Biochemist: The target is a KaiB domain-containing protein from Agreia: MTETSTPRSAELTLLVAGESSATRSARATLDTLIGDGLAEASHVRVIDILQQPDYALRYRVYFTPSLIVETSTATTTIVGDLHELDEVRSLLAAA

The starting antibody Fv, numbered sequentially along each chain, is: VH: QVQLQESGPGLVKPSETLSLTCTVSGFSINKFDLHWVRQAPGKGLEWLGVIYQSGSTKYNTPFTSRLTISVDTSKNQFSLKLSSVTAADTAVYYCAREISSSFDHWGQGTLVTVSS VL: EIVLTQSPDFQSVTPKEKVTITCRASQSVSDDLHWYQQKPDQSPKLLIKHASRLESGIPSRFSGSGSGTDFTLTINSLEAEDAATYYCQQSFSFPYTFGQGTKLEIK

A model of the two together, with the target as the first chain:
């Protein structure tokens, strides 16, 4: 087993639609997770669906911001400004 | 361990339906978007289509009238049916799993030959 | 649909040399460009995702660069086992498309 337990394998995609206070809150939460070592900056992408609308359809996103968390075993979507930091931390720690 | 494996007949007659199954292990198929890709002998890779976690599908344009991708969650399998085949459909068929818009795991591929 | 054009189609290379393969997209794909290696009689293997991110388990001699329309895969010191065909693939929009492939042979 070359990859046994680290959350480094999780891929994080934040879908946004321009700027909003919810989007700023979600970005701040992602920055905190990176600083805490629960996410790697190189594995985090921010996609503005106003610029790349196919991503909204691809991920079936109805609300922005939305965080898509992809691990080796599951894909999970967290909708909103990510203010529930403990929920996000728990999901990433389990990954 | 994540694994995908294609199965189905290796020989199909022209005008008939090509039918393949991809059996997966190490993950549940309803947790990822899953794809079919093919490769004619000596040629490049051609994306055929996707089945989303929801069960919805999207097909590459030339195949929209002939291709069906479906899922059987209870068996952890998804399948491909391509109707009205010709020799041009002779190819190695791969199933693949998408993570973050790239294909991180592929099946080993299965050759399907369309011949009389 | 987005057409990906690779260069060269074929290259014969001596071990330890640096190899550069390019992929040019017919329109911007941002960084949604991925590279695969396919050895004879094997399935494709993901090398580089999102233009420059090395997949876990891939040797560090592989690297990728670029954004928009022009992308490069580099093999910094070629090994004999790197003889393969290399494909770029875009995921910016459906349909997903692949480049025509670059075949590398080792002398």
């Amino acid at each position: 087993m070359t990859e046994t337990s680290t959350p480094r394998s999780a891929e994080l995609t934040l879908l946004v639609a321009g700027e909003s206070s919810a989007t700023r809150s979600a970005r701040a939460t992602l920055d905190t997770l990176i600083g805490d070592g629960l996410a790697e900056a190189s594995h985090v992408r921010v996609i503005d669906i106003l610029q790349q609308p196919d991503y909204a359809l691809r991920y079936r996103v109805y609300f922005t911001p939305s965080l898509i968390v992809e691990t080796s075993t599951a894909t999970t979507t967290i909708v909103g400004d990510l203010h529930e930091l403990d929920e996000v931390r728990s999901l990433l720690a389990a990954a | 361990q994540v694994q995908l494996q294609e199965s189905g007949p290796g020989l199909v007659k022209p005008s008939e339906t090509l039918s393949l199954t991809c059996t997966v292990s190490g993950f549940s198929i309803n947790k990822f978007d899953l794809h079919w890709v093919r490769q004619a002998p000596g040629k490049g890779l051609e994306w055929l289509g996707v089945i989303y976690q929801s069960g919805s599908t999207k097909y590459n344009t030339p195949f929209t009238s002939r291709l069906t991708i479906s899922v059987d969650t209870s068996k952890n399998q998804f399948s491909l049916k391509l109707s009205s085949v010709t020799a041009a459909d002779t190819a190695v068929y791969y199933c693949a799993r998408e993570i973050s818009s790239s294909f991180d795991h592929w099946g080993q591929g299965t050759l399907v030959t369309v011949s009389s | 649909e987005i057409v990906l054009t690779q260069s060269p189609d074929f290259q014969s290379v001596t071990p330890k040399e640096k190899v550069t393969i390019t992929c040019r997209a017919s329109q911007s794909v941002s960084d949604d460009l991925h590279w695969y290696q396919q050895k004879p009689d094997q399935s494709p293997k993901l090398l580089i995702k999102h233009a420059s991110r090395l997949e876990s388990g891939i040797p560090s001699r592989f690297s990728g660069s670029g954004s928009g329309t022009d992308f490069t895969l580099t093999i910094n010191s070629l090994e004999a086992e790197d003889a393969a065909t290399y494909y770029c693939q875009q995921s910016f929009s459906f349909p997903y498309t692949f480049g025509q492939g670059t075949k590398l042979e080792i002398k």

Structural biologist: All the structures and binding effects here are computed predictions that only experiments could confirm.

Biochemist: What do heavy F32N and light H50E do in the first round?

Structural biologist: They are predicted to be severely damaging. In the starting design, our reference, heavy Phe32 rests against target Ser72, Thr73 and Ala74, and light His50 against target Arg45. The variant cannot be placed reliably, so lost ring packing is only a possible cause.

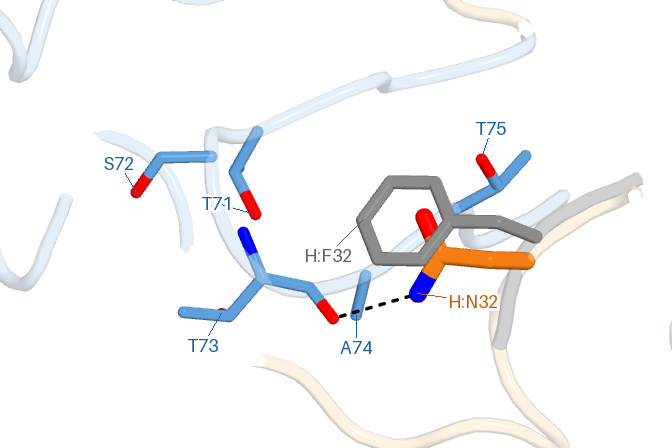
Heavy F32N near target Ser72, Thr73 and Ala74, with the old side chain gray, the new one orange and target residues blue. The close-ups each come from a single predicted structure, whose polar contacts are dashed; the text goes by what most predictions agree on, which may be fewer bonds.

Biochemist: What about heavy D33Q with light S30T, S91D and F94S?

Structural biologist: This set is predicted to be advantageous and becomes the reference. Light Asp91 keeps its backbone hydrogen bond to target Arg58 and adds a salt bridge, and heavy Glu98 also pairs with that arginine. Heavy Gln33 gives up a salt bridge to target Arg60 and lies against Arg58. Light Ser94 leaves Arg58 and grazes target Asp54, while light Thr30 makes no lasting contact. Better charge pairing around Arg58 may explain the gain, though no mutation is isolated.

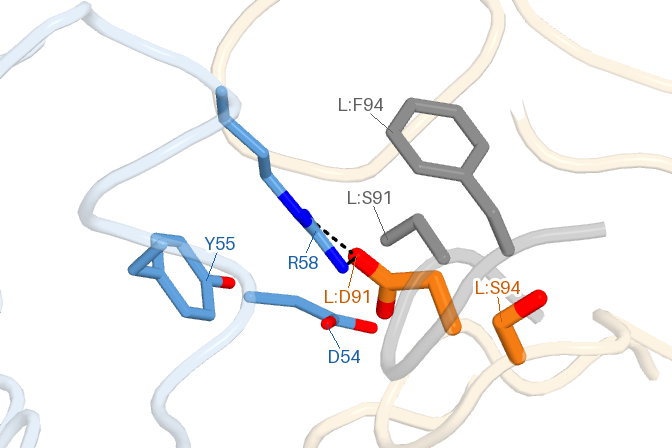
Light S91D and F94S beside target Asp54, Tyr55 and Arg58.

Biochemist: And light F92Y with S94F?

Structural biologist: The pair is predicted to be very damaging. Light Phe92 contacts target Gln52 in the reference, but the variant has no dependable pose. The starting design accommodates light Phe94, so bulk alone is a poor explanation.

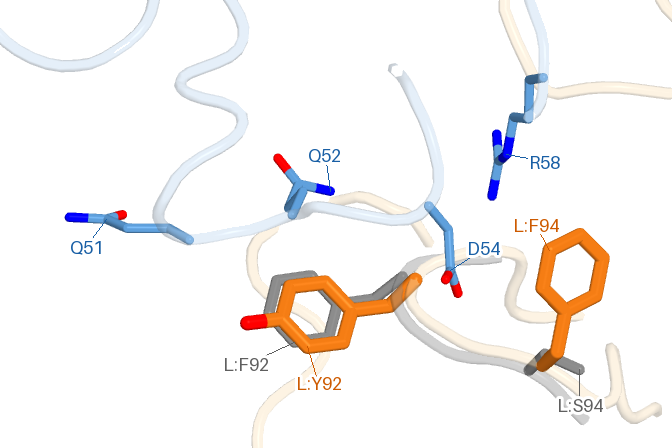
Light F92Y and S94F near target Gln52, Asp54 and Arg58.

Biochemist: How do heavy F32H, Q53N and S101M fare?

Structural biologist: They are predicted to be damaging. Heavy His32 gains a hydrogen bond to the target's Thr71 backbone, but heavy Asn53 loses backbone bonds to target Arg58 and Arg60. Heavy Met101 trades serine's hydrogen bonds with target Arg45 and Tyr55 for packing on Tyr55 and Arg58. The polar losses may outweigh the gains.

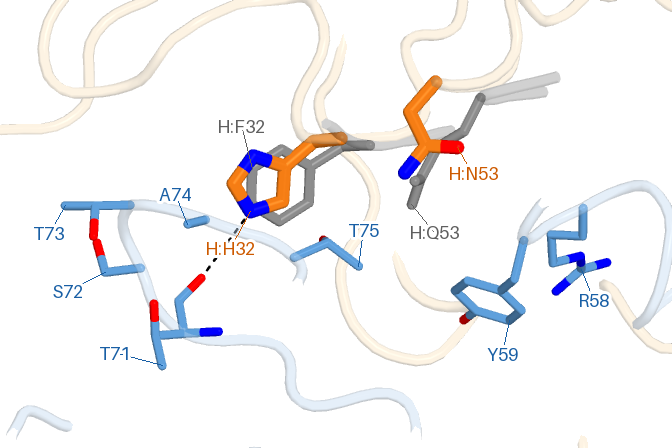
Heavy F32H and Q53N with target Arg58, Tyr59, Thr71 and Thr75.

Biochemist: What follows from heavy I99G with light F92Y and S94Y?

Structural biologist: A severely damaging effect is predicted, with no credible complex. Glycine removes the heavy Ile99 side chain that lies against target Glu11 and Glu70 and may loosen the loop, but the light-chain tyrosines could also contribute.

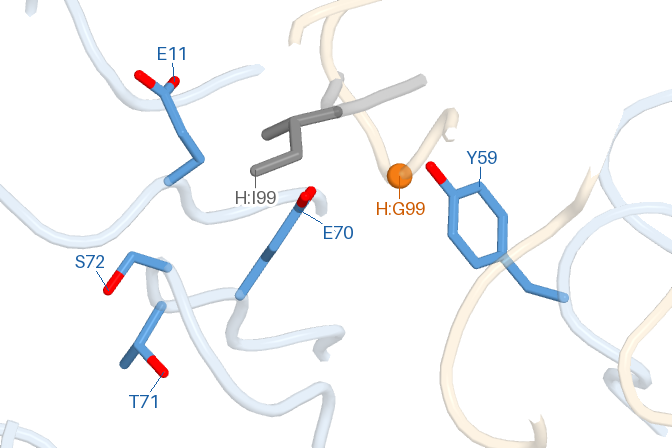
Heavy I99G beside target Glu11 and Glu70.

Biochemist: And heavy Q33D plus Y52F?

Structural biologist: That is predicted to be damaging. Heavy Asp33 recovers the salt bridge to target Arg60 in place of packing on Arg58, and heavy Phe52 retains tyrosine's contacts with target Leu57 and Arg58. Heavy Phe27 leaves target Thr73, yet salt bridges appear elsewhere, so the contacts don't readily explain the decline.

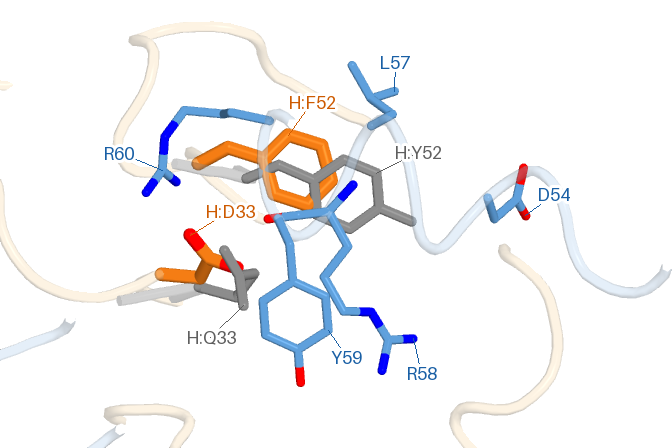
Heavy Y52F and Q33D near target Leu57, Arg58 and Arg60.

Biochemist: What of heavy Q33S and S101T with light R53S and D91S?

Structural biologist: These are predicted to be tolerated, with essentially no change, so the reference stays. Light Ser53 and Ser91 lose salt bridges to target Glu11 and Arg58, respectively. Heavy Ser33 only brushes Arg58, and heavy Thr101 swaps hydrogen bonding for packing against target Tyr55 and Arg58. A new salt bridge between light Asp31 and target Arg45 may help compensate.

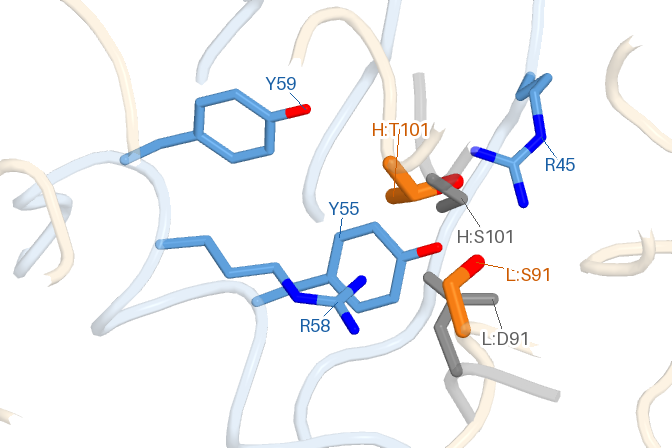
Heavy S101T and light D91S with target Arg45, Tyr55 and Arg58.

Biochemist: How about heavy F32L with light R53T and F92Y?

Structural biologist: This round is predicted to be strongly damaging. Heavy Leu32 preserves packing on target Thr73 and Ala74, and light Tyr92 adds a hydrogen bond to the target's Gln51 backbone. However, light Thr53 loses arginine's bonds to target Glu11, Ser42 and His43, and heavy Ile99 leaves target Glu70. Since light Ser53 appears in a tolerated set, losing the arginine is unlikely to be the whole story.

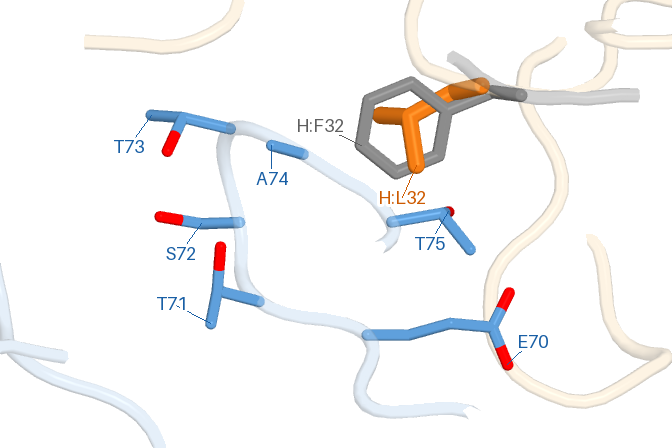
Heavy F32L beside target Thr73 and Ala74.

Biochemist: What happens with heavy F32L, Q33W, R97H and I99H?

Structural biologist: They are predicted to be severely damaging, and no reliable pose emerges. Heavy Arg97's hydrogen bond to the target's Ser72 backbone may be lost, and tryptophan may crowd target Arg58, where heavy Gln33 fits.

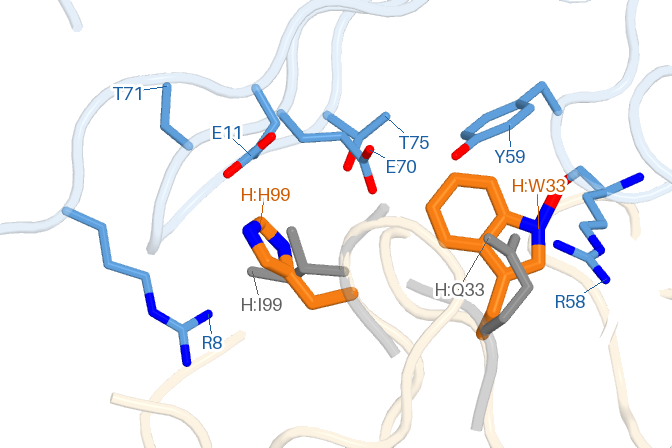
Heavy I99H and Q33W near target Glu11, Arg58 and Glu70.

Biochemist: And heavy F32L, Q53N and S100P?

Structural biologist: The prediction is again very damaging, without a trustworthy structure. Heavy Ser100 normally hydrogen-bonds to target Glu70 through its backbone. Proline restricts the backbone and lacks an amide hydrogen, which could disrupt that bond, though its effect isn't separable.

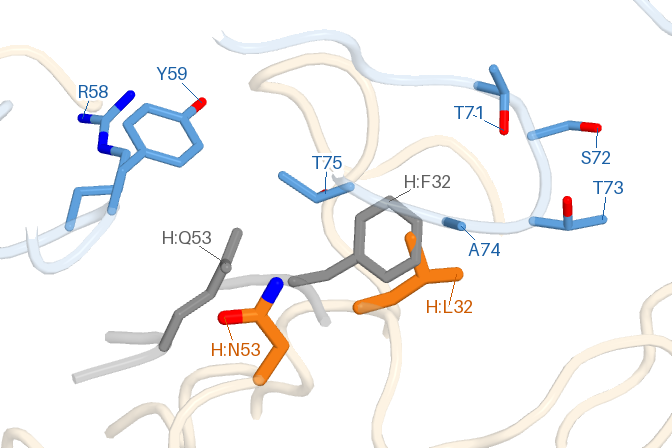
Heavy F32L and Q53N with target Arg58, Thr73, Ala74 and Thr75.

Biochemist: What about heavy S56K and K58Y with light R53G and F92L?

Structural biologist: Together they are predicted to be highly damaging. Both heavy positions only skim target Leu57 in the reference, whereas light Arg53 engages target Glu11, Ser42 and His43, and light Phe92 meets target Gln52. The light chain seems to have more to lose, but the variant's placement is too uncertain to tell.

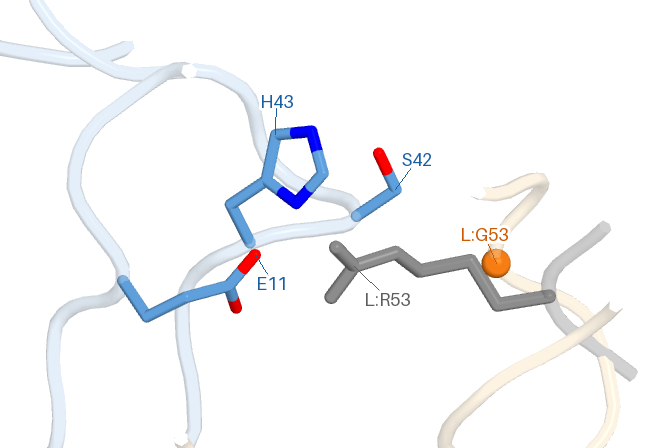
Light R53G beside target Glu11, Ser42 and His43.

Biochemist: How do heavy Q53E and S100R do with light R53T and F92Y?

Structural biologist: They are predicted to be severely damaging, with no convincing pose. Arginine might seem suited to target Glu11 and Glu70, but it is far larger than heavy Ser100 and could be repelled by target Arg45 nearby. The accompanying mutations cloud that inference.

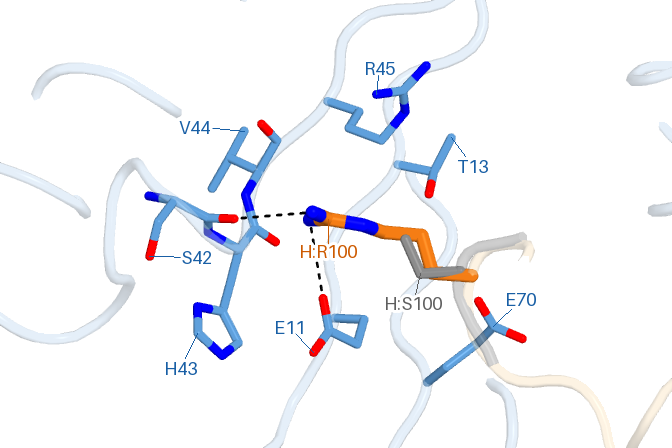
Heavy S100R among target Glu11, Arg45 and Glu70.

Biochemist: And heavy F32H, S100A and S101L?

Structural biologist: That combination is predicted to be strongly damaging. Heavy His32 again bonds to the target's Thr71 backbone, and heavy Ala100 keeps serine's contacts. Heavy Leu101 cannot make serine's hydrogen bonds to target Arg45 and Tyr55, while heavy Phe27 and Ile99 lose packing on target Thr73 and Glu70. These losses plausibly add up.

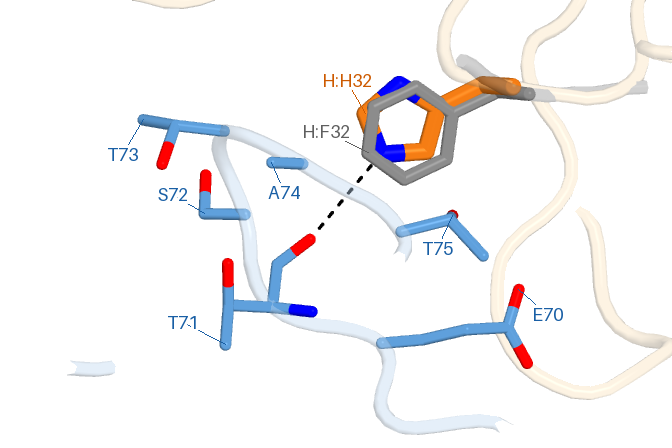
Heavy F32H near target Thr71, Thr73 and Ala74.

Biochemist: What of heavy F32S, Q53H and S100D with light D91E?

Structural biologist: A very damaging result is predicted. Heavy Asp100 would bring negative charge close to target Glu11 and Glu70, and the longer light Glu91 might pair differently with target Arg58. Without a dependable complex, both ideas are conjecture.

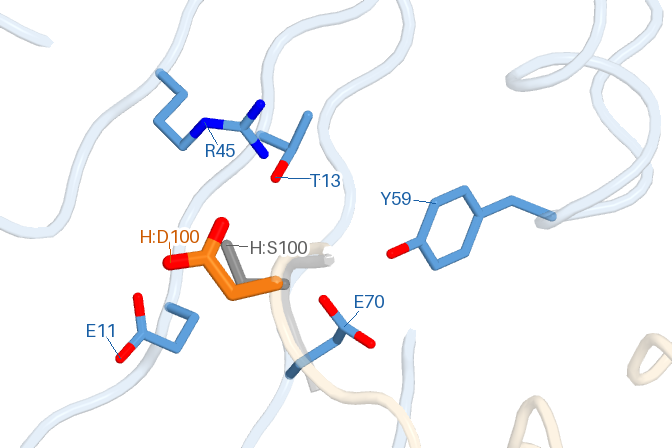
Heavy S100D near target Glu11, Arg45 and Glu70, with the variant overlaid on the reference pose.

Biochemist: How about heavy R97S, I99F and S100G?

Structural biologist: These are predicted to be severely damaging. Heavy Phe99 extends its packing to target Thr71, but heavy Ser97 loses hold of target Ser72, and heavy Gly100 loses the backbone bond to target Glu70. Heavy Ser101 also releases target Arg45. Extra packing apparently cannot replace this loop's hydrogen bonds.

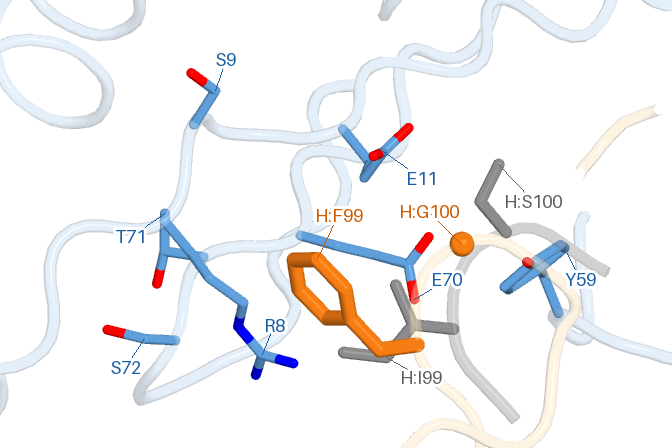
Heavy I99F and S100G beside target Glu11, Glu70 and Thr71.

Biochemist: And heavy F32K with Y52F?

Structural biologist: The pair is predicted to be advantageous, and both enter the reference. Heavy Lys32 replaces ring packing with hydrogen bonds to target Thr75 and the backbones of Thr71 and Ala74, probably because its flexible, amine-tipped chain suits that loop's oxygens. Heavy Phe52 still lies against target Leu57 and Arg58, and heavy Lys58 gains a salt bridge to target Asp54. Lysine is a tempting explanation, but it isn't tested alone.

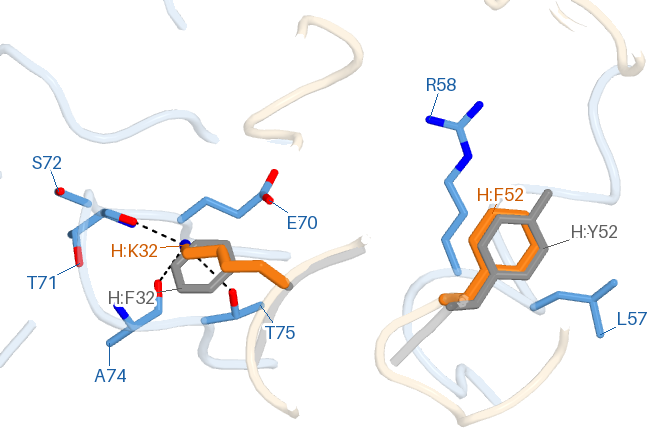
Heavy F32K and Y52F with target Leu57, Arg58, Thr71, Ala74 and Thr75.

Biochemist: What does heavy K31L do with light D32E and F92Y?

Structural biologist: The round is predicted to be advantageous, making this the reference. Light Glu32 keeps the salt bridge to target Arg45 and shifts its hydrogen bond from target Gln52 to Tyr55, perhaps through its longer reach. Heavy Leu31 retains the backbone bond to target Thr75. Light Tyr92 still rests on Gln52 but loses a backbone bond to it. Its presence in earlier damaging rounds shows why a mutation can't be judged by its companions.

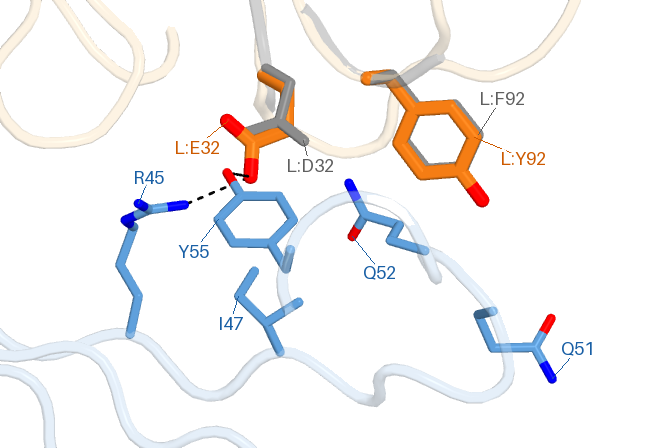
Light D32E and F92Y near target Arg45, Gln52 and Tyr55.

Biochemist: And heavy L31I, S56L and R97H with light Y96W?

Structural biologist: They are predicted to be damaging and are not kept. Heavy Ile31 and Leu56 add packing on target Ala74 and Leu57. However, heavy His97 loses hydrogen bonds to target Ser72, and light Trp96, lacking tyrosine's hydroxyl, loses those to target Asp54 and Arg58. Here too, packing seems a poor substitute.

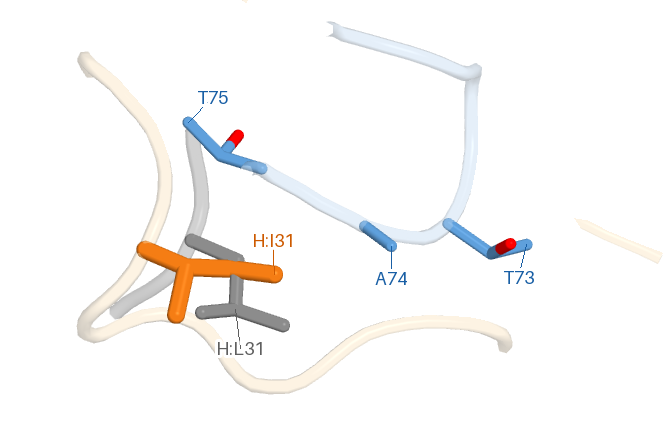
Heavy L31I beside target Thr73, Ala74 and Thr75.

Biochemist: Which design is best overall?

Structural biologist: It carries heavy K31L, F32K, D33Q and Y52F with light S30T, D32E, S91D, F92Y and F94S, and is predicted to be far better than the start: VH: QVQLQESGPGLVKPSETLSLTCTVSGFSINLKQLHWVRQAPGKGLEWLGVIFQSGSTKYNTPFTSRLTISVDTSKNQFSLKLSSVTAADTAVYYCAREISSSFDHWGQGTLVTVSS VL: EIVLTQSPDFQSVTPKEKVTITCRASQSVTDELHWYQQKPDQSPKLLIKHASRLESGIPSRFSGSGSGTDFTLTINSLEAEDAATYYCQQDYSSPYTFGQGTKLEIK

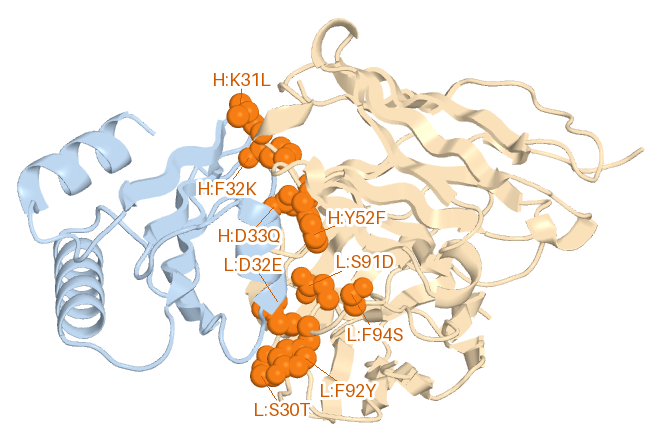
The whole final complex, with the target pale blue, the binder pale orange and side chains that differ from the start as orange spheres.

Biochemist: So what does this target want from a binder?

Structural biologist: The predictions favor acidic partners for its arginines: light Glu32 for target Arg45, and light Asp91 and heavy Glu98 for target Arg58, with heavy Gln33 and Phe52 packed alongside. Basic light Lys49 and Arg53 complement target Glu11, although one tolerated set lacks both light Arg53 and Asp91. Long hydrogen-bond donors, heavy Lys32 and Arg97, suit the target's Thr71 to Thr75 stretch. Hydroxyls are favored at heavy Ser101, facing target Arg45 and Tyr55, and light Tyr96, facing target Asp54 and Arg58.

The predictions argue against replacing heavy Gln53 or Arg97, and especially heavy Ile99 or Ser100, and generally against trading hydrogen bonds for hydrophobic bulk. Because every round combines mutations, each of these preferences remains an inference.